Student: What is the target?

Tutor: NusG, a bacterial transcription antitermination factor, here from Mangrovibacterium. The site is a short helix and the loops and strand nearby. All structures and binding outcomes we discuss are model predictions, not measurements.

Student: The target sequence is: MKWYAVYVKAKHERKVFEMLQRRDIEAYLPLRKVVRQWSDRKKTVEEPLIRGYLFVRIDIRRYYETISVPGIINFVRFDNRPAIIPEHQINDLKLFLKNDIPGLEVTNERIKKGQLVKIRTGAFANFIGEISELRGRKRLLIRIDQLGCIIHADLGSNQVELIEAVEIERFGK

The starting helical minibinder is: QSIEEEILKVMIEAFADYLNISPSDIKKELESIAEKVKDPSDLFEEAIELAKKNKSKGNKEVIEKLESMRDFYKEAEKQ

Predicted structure:
């Protein structure tokens, strides 16, 4: 069982997600909360974070069953094969959205490789991730190379500790 | 039941869903092609060419889906 990304018909993300669930295919559709102002009140709605994509957790032998779902166009590909998304990236994304991490943005622009840190304070204490500076602000990044996108968010006032690659191997277990 | 039957079913659904073709009409055409070819790889190639001839919106999506299935089938057959 591994995570894959699928790319879907525009504005069909929720419909495809529901069809996957009815077929007992484990799926994840990242949704972000957006507050919309009405004349006399605010309304919170959820919208896809990464438009046109969602994730499925399957044994690859279910490939034909998965791709047959109406609205799925294709698996995201890497080296002419369905691209495997590391599970830690899925978990990191779930953590970002569960905790309403501030300033969450998605970009297809290139961001220079940043520094690896351990977060020391707040809801993300002990989280290991990449930070980079964008427009004078430090941003916590999730690089999903297979999608060619970066999800990034405001680090805020959280304290961080720089981590060298050797230390990451010690903590990656 | 067979992998060939599953492939044909997915092809019919892809053409009907993305190219707005009657499922019964496309089924007839794809089944005729399947009778002429011996290998599912050749069926994919013929189906891709059929999709290319249809200039409707969505033909790129069908072509991409068919190419993905063909490539997956070829990889699975390599043993």
């Amino acid at each position: 069982m591994k995570w894959y990304a699928v790319y879907v018909k525009a504005k069909h993300e929720r419909k495809v997600f529901e069809m996957l669930q009815r077929r007992d295919i484990e799926a994840y559709l990242p949704l972000r909360k957006v507050v919309r102002q009405w004349s006399d009140r605010k309304k919170t709605v959820e919208e896809p974070l990464i438009r046109g994509y969602l994730f499925v957790r399957i044994d690859i032998r279910r490939y034909y069953e998965t791709i047959s779902v109406p609205g799925i166009i294709n698996f995201v590909r890497f080296d002419n094969r369905p691209a495997i998304i590391p599970e830690h990236q899925i978990n990191d994304l779930k953590l970002f959205l569960k905790n309403d991490i501030p300033g969450l943005e998605v970009t297809n622009e290139r961001i220079k490789k940043g520094q690896l840190v351990k977060i020391r304070t707040g809801a993300f204490a002990n989280f290991i991730g990449e930070i980079s500076e964008l427009r004078g602000r430090k941003r916590l990044l999730i690089r999903i190379d297979q999608l060619g996108c970066i999800i990034h968010a405001d680090l805020g006032s959280n304290q961080v500790e720089l981590i060298e690659a050797v230390e990451i191997e010690r903590f990656g277990k | 039941q067979s992998i060939e039957e599953e492939i044909l079913k997915v092809m019919i659904e892809a053409f009907a869903d993305y190219l707005n073709i009657s499922p019964s009409d496309i089924k007839k055409e794809l089944e005729s092609i399947a009778e002429k070819v011996k290998d599912p790889s050749d069926l994919f190639e013929e189906a891709i060419e059929l999709a290319k001839k249809n200039k409707s919106k969505g033909n790129k999506e069908v072509i991409e889906k068919l190419e993905s299935m063909r490539d997956f089938y070829k990889e699975a057959e390599k043993q």

How do they meet?

Tutor: Through binder helices 1 and 4. Ile3, Glu6 and Ile7 lie against target Tyr64, while Lys65, Ser68, Met69 and Phe72 line the face of helix 4. Each trial is compared with the parent sequence, the best design so far. Substitutions are always in the binder.

Student: Weaker or stronger: the binder with valine in place of Glu13 and tryptophan in place of Phe72?

Tutor: Weaker, by prediction. Glu13 only grazes target Ser68, but Phe72 nestles among target Ile60, Tyr63 and Tyr64. Tryptophan may fit poorly there, though the variant has no reliable placement to inspect.

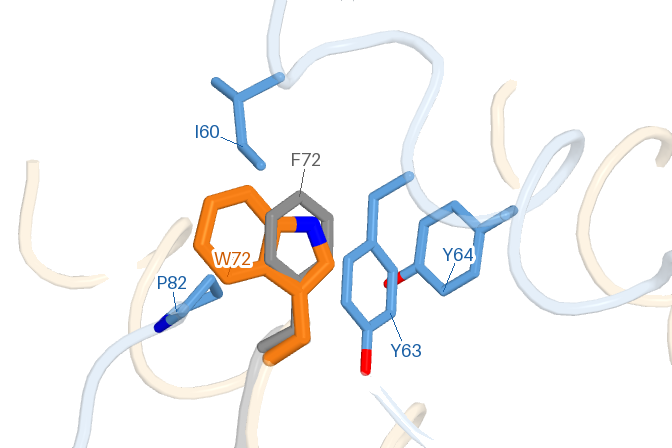
Tryptophan in place of Phe72 near target Ile60, Tyr63 and Tyr64, with the old side chain gray, the new orange and target residues blue. Throughout, dashed lines are the polar contacts of just the one model drawn; some don't hold up in repeat predictions, and the text doesn't count them.

Student: Does valine in place of Glu64, with methionine in place of Phe72, favour binding or disfavour it?

Tutor: The model disfavours it and finds no convincing arrangement. Glu64 merely brushes target Ile73 and Asn74, so I suspect the loss of Phe72's ring, which methionine cannot mimic.

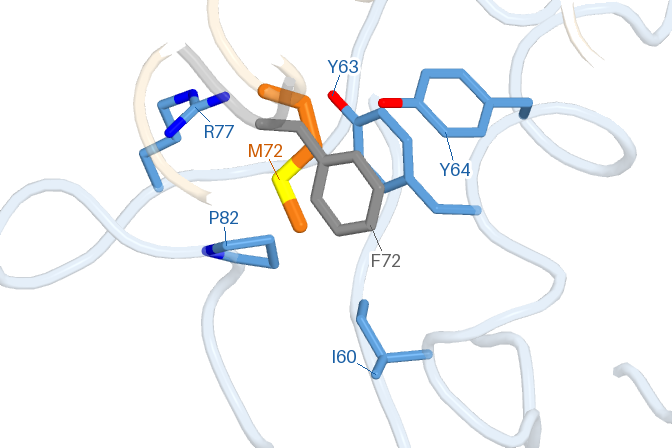
Methionine in place of Phe72, near target Ile60, Tyr63 and Tyr64.

Student: With tryptophan in place of Lys65 and threonine in place of Ser68, is predicted binding less or more avid?

Tutor: Less avid, with an uncertain placement. Lys65 hydrogen-bonds to the target backbone at Ile67 and Ile72, and Ser68 to target Tyr63 and Asn74. Threonine keeps a hydroxyl, but tryptophan lacks lysine's flexible reach and charged tip.

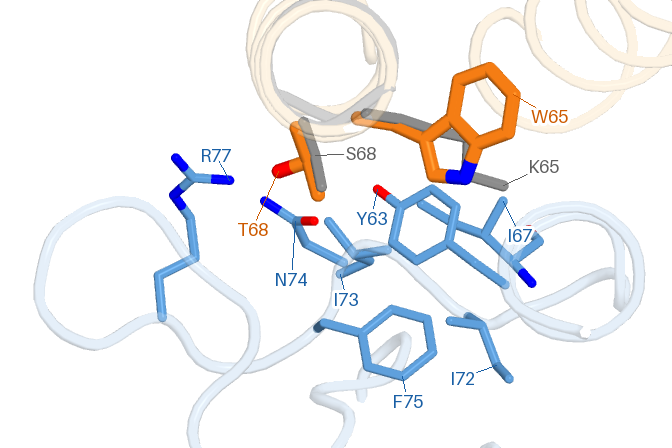
Tryptophan in place of Lys65 and threonine in place of Ser68, overlaid on the parent's pose near target Tyr63, Ile67, Ile72 and Asn74.

Student: Do phenylalanine in place of Glu64 and arginine in place of Ser68 enhance predicted affinity?

Tutor: No, it is comparable. Phe64 finds no lasting partner. Arg68 trades serine's hydrogen bonds for contact with target Ile67 and Asn74, perhaps an even exchange.

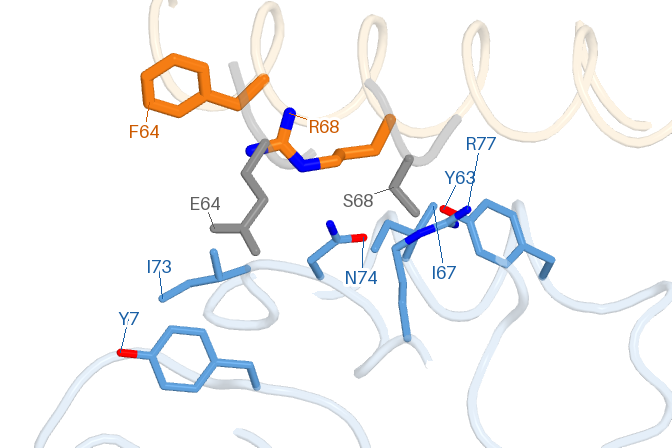
Arginine in place of Ser68 and phenylalanine in place of Glu64, near target Ile67, Ile73 and Asn74.

Student: Compare the parent sequence with a variant carrying leucine in place of Ser68 and methionine in place of Ala76. Which is predicted to bind more tightly?

Tutor: The variant, by far, so it becomes the parent sequence. Leu68 gives up serine's hydrogen bonds and rests against target Ile67 and Asn74. Elsewhere, Tyr18 bonds to target Ser68's backbone, Tyr73 meets target Tyr64, and Glu75 pairs with target Arg77. Hydrophobic contact with the isoleucine plausibly helps, but Met76, though it has no steady partner, may contribute too.

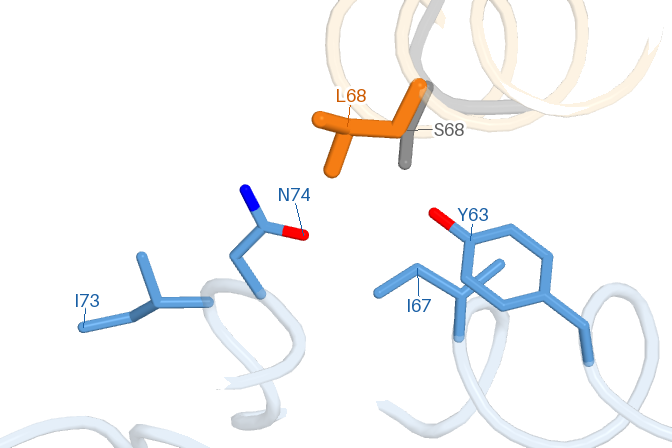
Leucine in place of Ser68 near target Ile67 and Asn74, with the old binder overlaid on the new pose.

Student: Weaker or stronger with alanine in place of Tyr18 and glutamine in place of Tyr73?

Tutor: Predicted weaker. Alanine loses Tyr18's backbone bond and its contact with target Pro70. Gln73 hydrogen-bonds to target Tyr64 instead of lying against it, and Asp17's salt bridge to target Arg23 disappears. Either ring could be missed.

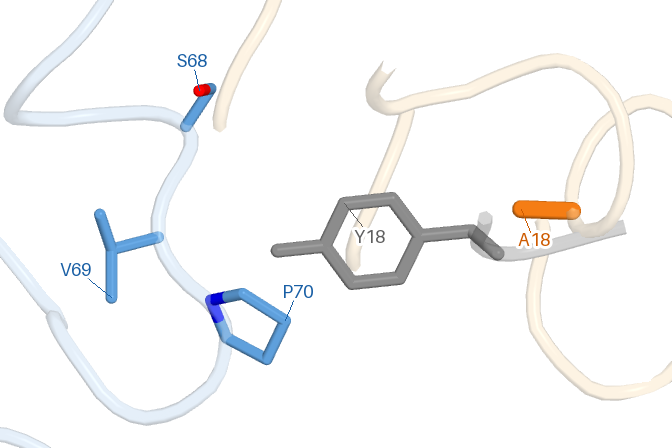
Alanine in place of Tyr18, near target Ser68, Val69 and Pro70.

Student: Do phenylalanine in place of Lys65 and tyrosine in place of Phe72 favour binding or disfavour it?

Tutor: They strongly disfavour it in the prediction, leaving no dependable pose. Lys65 now bonds to the target backbone at Ile67, Val69 and Ile72, which phenylalanine's ring cannot do. Tyrosine's hydroxyl may also be unwelcome in Phe72's largely nonpolar niche.

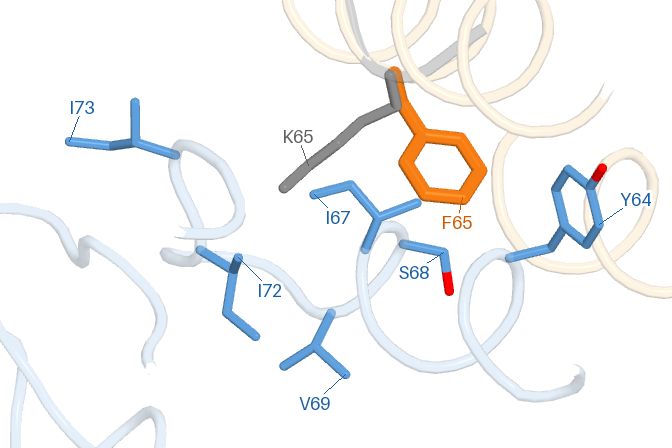
Phenylalanine in place of Lys65, overlaid on the parent's pose near target Ile67, Val69 and Ile72.

Student: Would glutamate in place of Asp17 and methionine in place of Leu68 bind less or more avidly?

Tutor: About equally, as modelled, so the parent sequence stays. Met68 keeps leucine's partners, suggesting either hydrophobic chain can serve. Glu17 leaves target Arg23 for target Pro70, and Glu75 switches from target Arg77 to Arg81.

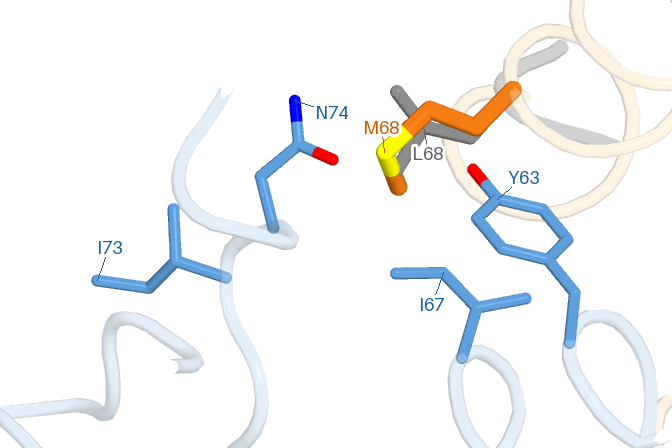
Methionine in place of Leu68, near target Ile67 and Asn74.

Student: Is affinity enhanced by aspartate in place of Glu61 and leucine in place of Met69?

Tutor: No, predicted affinity is greatly diminished, and the placement is unreliable. Glu61 just skims target Pro70 and Gly71, whereas Met69 lies across target Tyr64, Ile67 and Ser68. Branched leucine may fit worse, or aspartate may unsettle the helix.

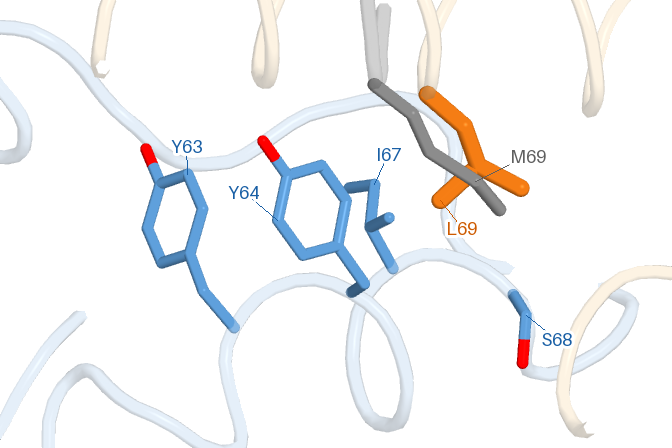
Leucine in place of Met69, near target Tyr64, Ile67 and Ser68.

Student: Which binds more tightly, the parent sequence or a variant with leucine in place of Glu61 and arginine in place of Glu75?

Tutor: The parent sequence, by a wide predicted margin. Leu61 makes no stable contact. Arg75 forfeits the salt bridge to target Arg77 and hardly reaches target Asn80. Charge repulsion is plausible, although both large losses with Glu61 replaced leave that position under suspicion too.

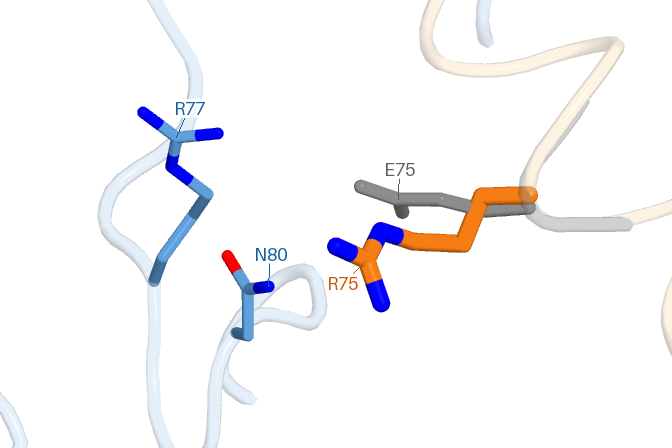
Arginine in place of Glu75, near target Arg77 and Asn80.

Student: Weaker or stronger with leucine in place of Ile3 and arginine in place of Glu64?

Tutor: Stronger in the model, and both are carried forward. Leu3 keeps the contact with target Tyr64. Where Glu64 had no steady partner, Arg64 hydrogen-bonds to the target backbone at Ile72 and Ile73, a likely source of the gain. Glu75 also shifts to target Asn80 and Arg81, and Phe72 reaches target Pro82.

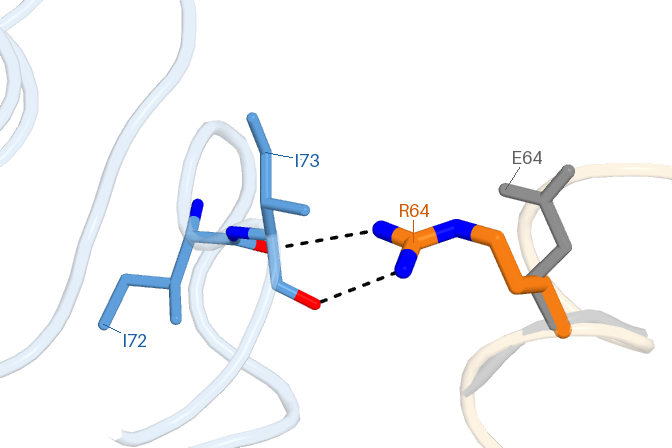
Arginine in place of Glu64, near target Ile72 and Ile73.

Student: Do tyrosine in place of Leu68 and threonine in place of Glu75 favour binding or disfavour it?

Tutor: They are predicted to disfavour it heavily. Tyr68 keeps leucine's partners and adds a bond from its backbone to target Tyr63, but Arg64's backbone bonds vanish, perhaps displaced by the ring. Thr75 still touches target Arg81 but cannot form a salt bridge.

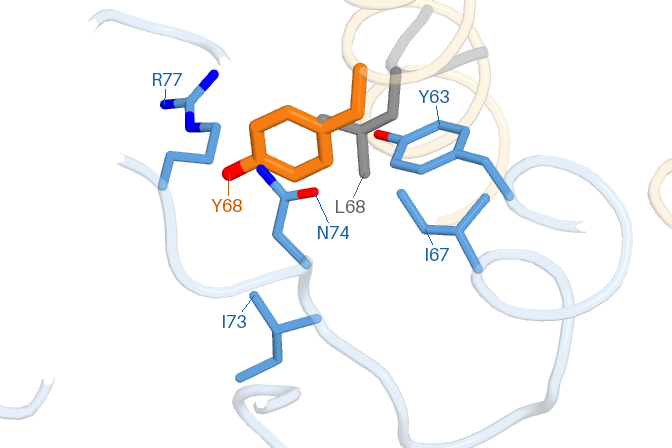
Tyrosine in place of Leu68, near target Tyr63, Ile67 and Asn74.

Student: Less or more avid with tyrosine in place of Asp17 and valine in place of Phe72?

Tutor: Much less avid, by prediction, with no trustworthy pose. Tyrosine cannot keep the salt bridge to target Arg23, and valine is probably too small for Phe72's niche.

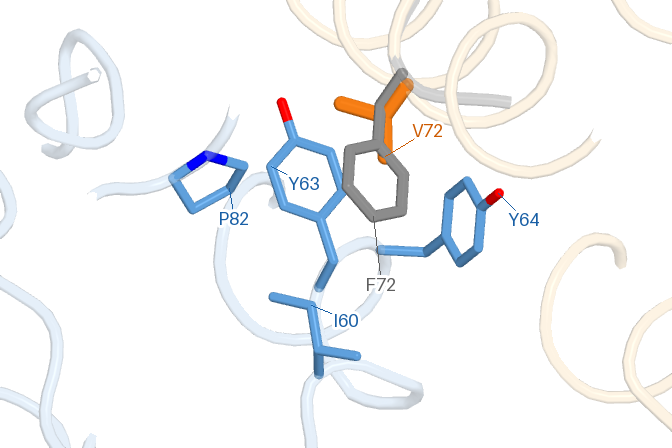
Valine in place of Phe72, overlaid on the parent's pose near target Ile60, Tyr63, Tyr64 and Pro82.

Student: Do phenylalanine in place of Leu68 and leucine in place of Phe72 enhance affinity?

Tutor: No, it is expected to fall sharply, and the model cannot place the binder with assurance. The swap preserves composition, so shape at each position seems to matter more than overall hydrophobicity.

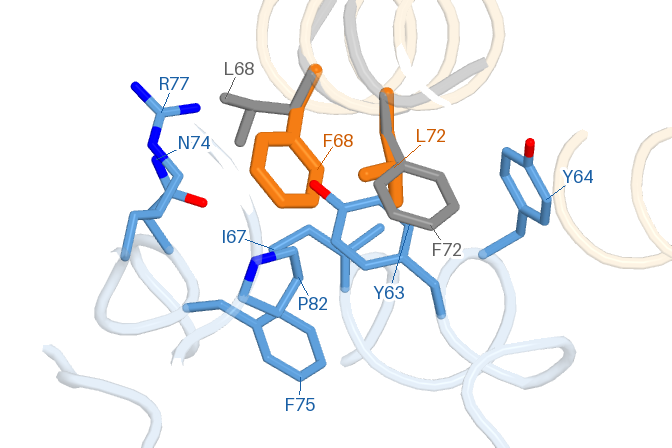
Phenylalanine in place of Leu68 and leucine in place of Phe72, overlaid on the parent's pose near target Tyr63, Tyr64, Ile67 and Asn74.

Student: Which binds more tightly, the parent sequence or a variant with tyrosine in place of Leu68 and serine in place of Phe72?

Tutor: The parent sequence, by far, in the prediction. The variant's pose is unresolved, but serine would leave target Tyr63 and Tyr64 without their aromatic partner, and Tyr68 may crowd target Ile67.

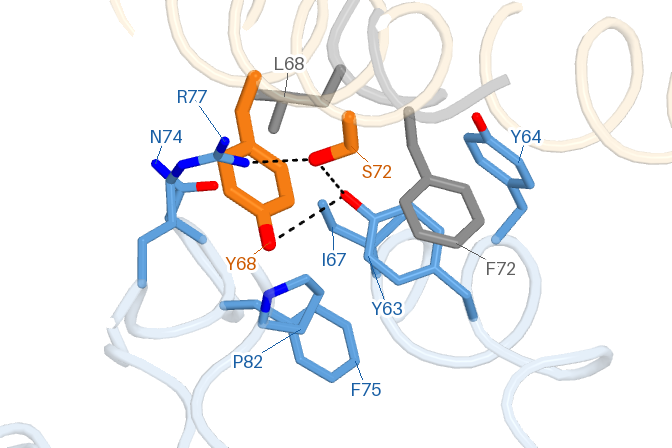
Tyrosine in place of Leu68 and serine in place of Phe72, near target Tyr63, Tyr64, Ile67 and Asn74.

Student: Weaker or stronger with leucine in place of Ile7 and methionine in place of Ala14?

Tutor: Predicted stronger, and both are kept. Leu7 stays against target Tyr64, though Tyr73 loses that contact. Met14 reaches target Ser68, which alanine does not. That reach may help, as may leucine's preference for helices.

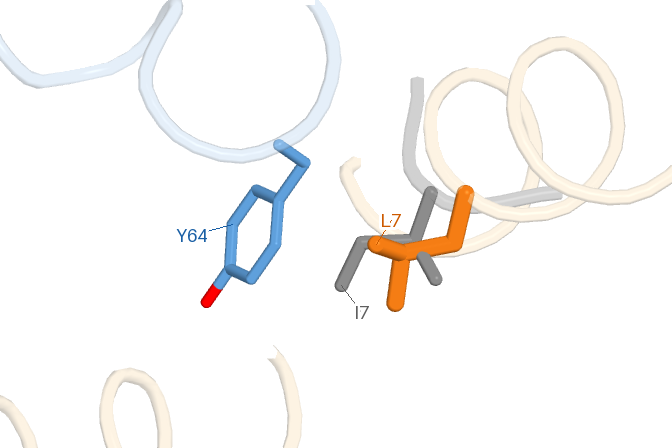
Leucine in place of Ile7, beside target Tyr64.

Student: Which design is best overall?

Tutor: That one, with Leu3, Leu7, Met14, Arg64, Leu68 and Met76. It is predicted to bind far better than the start, through a confidently modelled interface.

Its sequence is: QSLEEELLKVMIEMFADYLNISPSDIKKELESIAEKVKDPSDLFEEAIELAKKNKSKGNKEVIRKLELMRDFYKEMEKQ

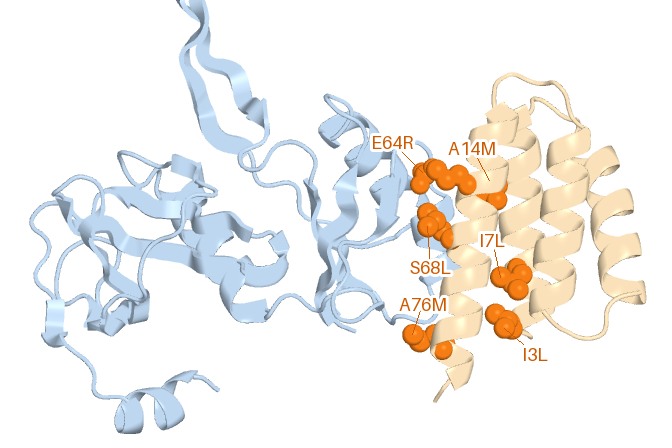
The final complex, with the target pale blue, the binder pale orange and side chains differing from the start as orange spheres.

Student: What does this target want from a binder?

Tutor: The predictions favour hydrophobic cover for target Tyr64 and Ile67, from Leu3, Leu7, Val10, Met69, Phe72 and leucine or methionine at binder position 68. They favour long, positive side chains, Arg64 and Lys65, bonding to the target backbone around Ile72. At the edges, Met14 and Tyr18 meet target Ser68, and acidic Asp17 and Glu75 pair with target arginines.

Avoid replacing Phe72, putting rings at binder positions 65 or 68, or removing Glu75's charge, and be wary of changing Glu61 or Met69. Every such variant is predicted to bind worse, though with paired substitutions each individual role remains an inference.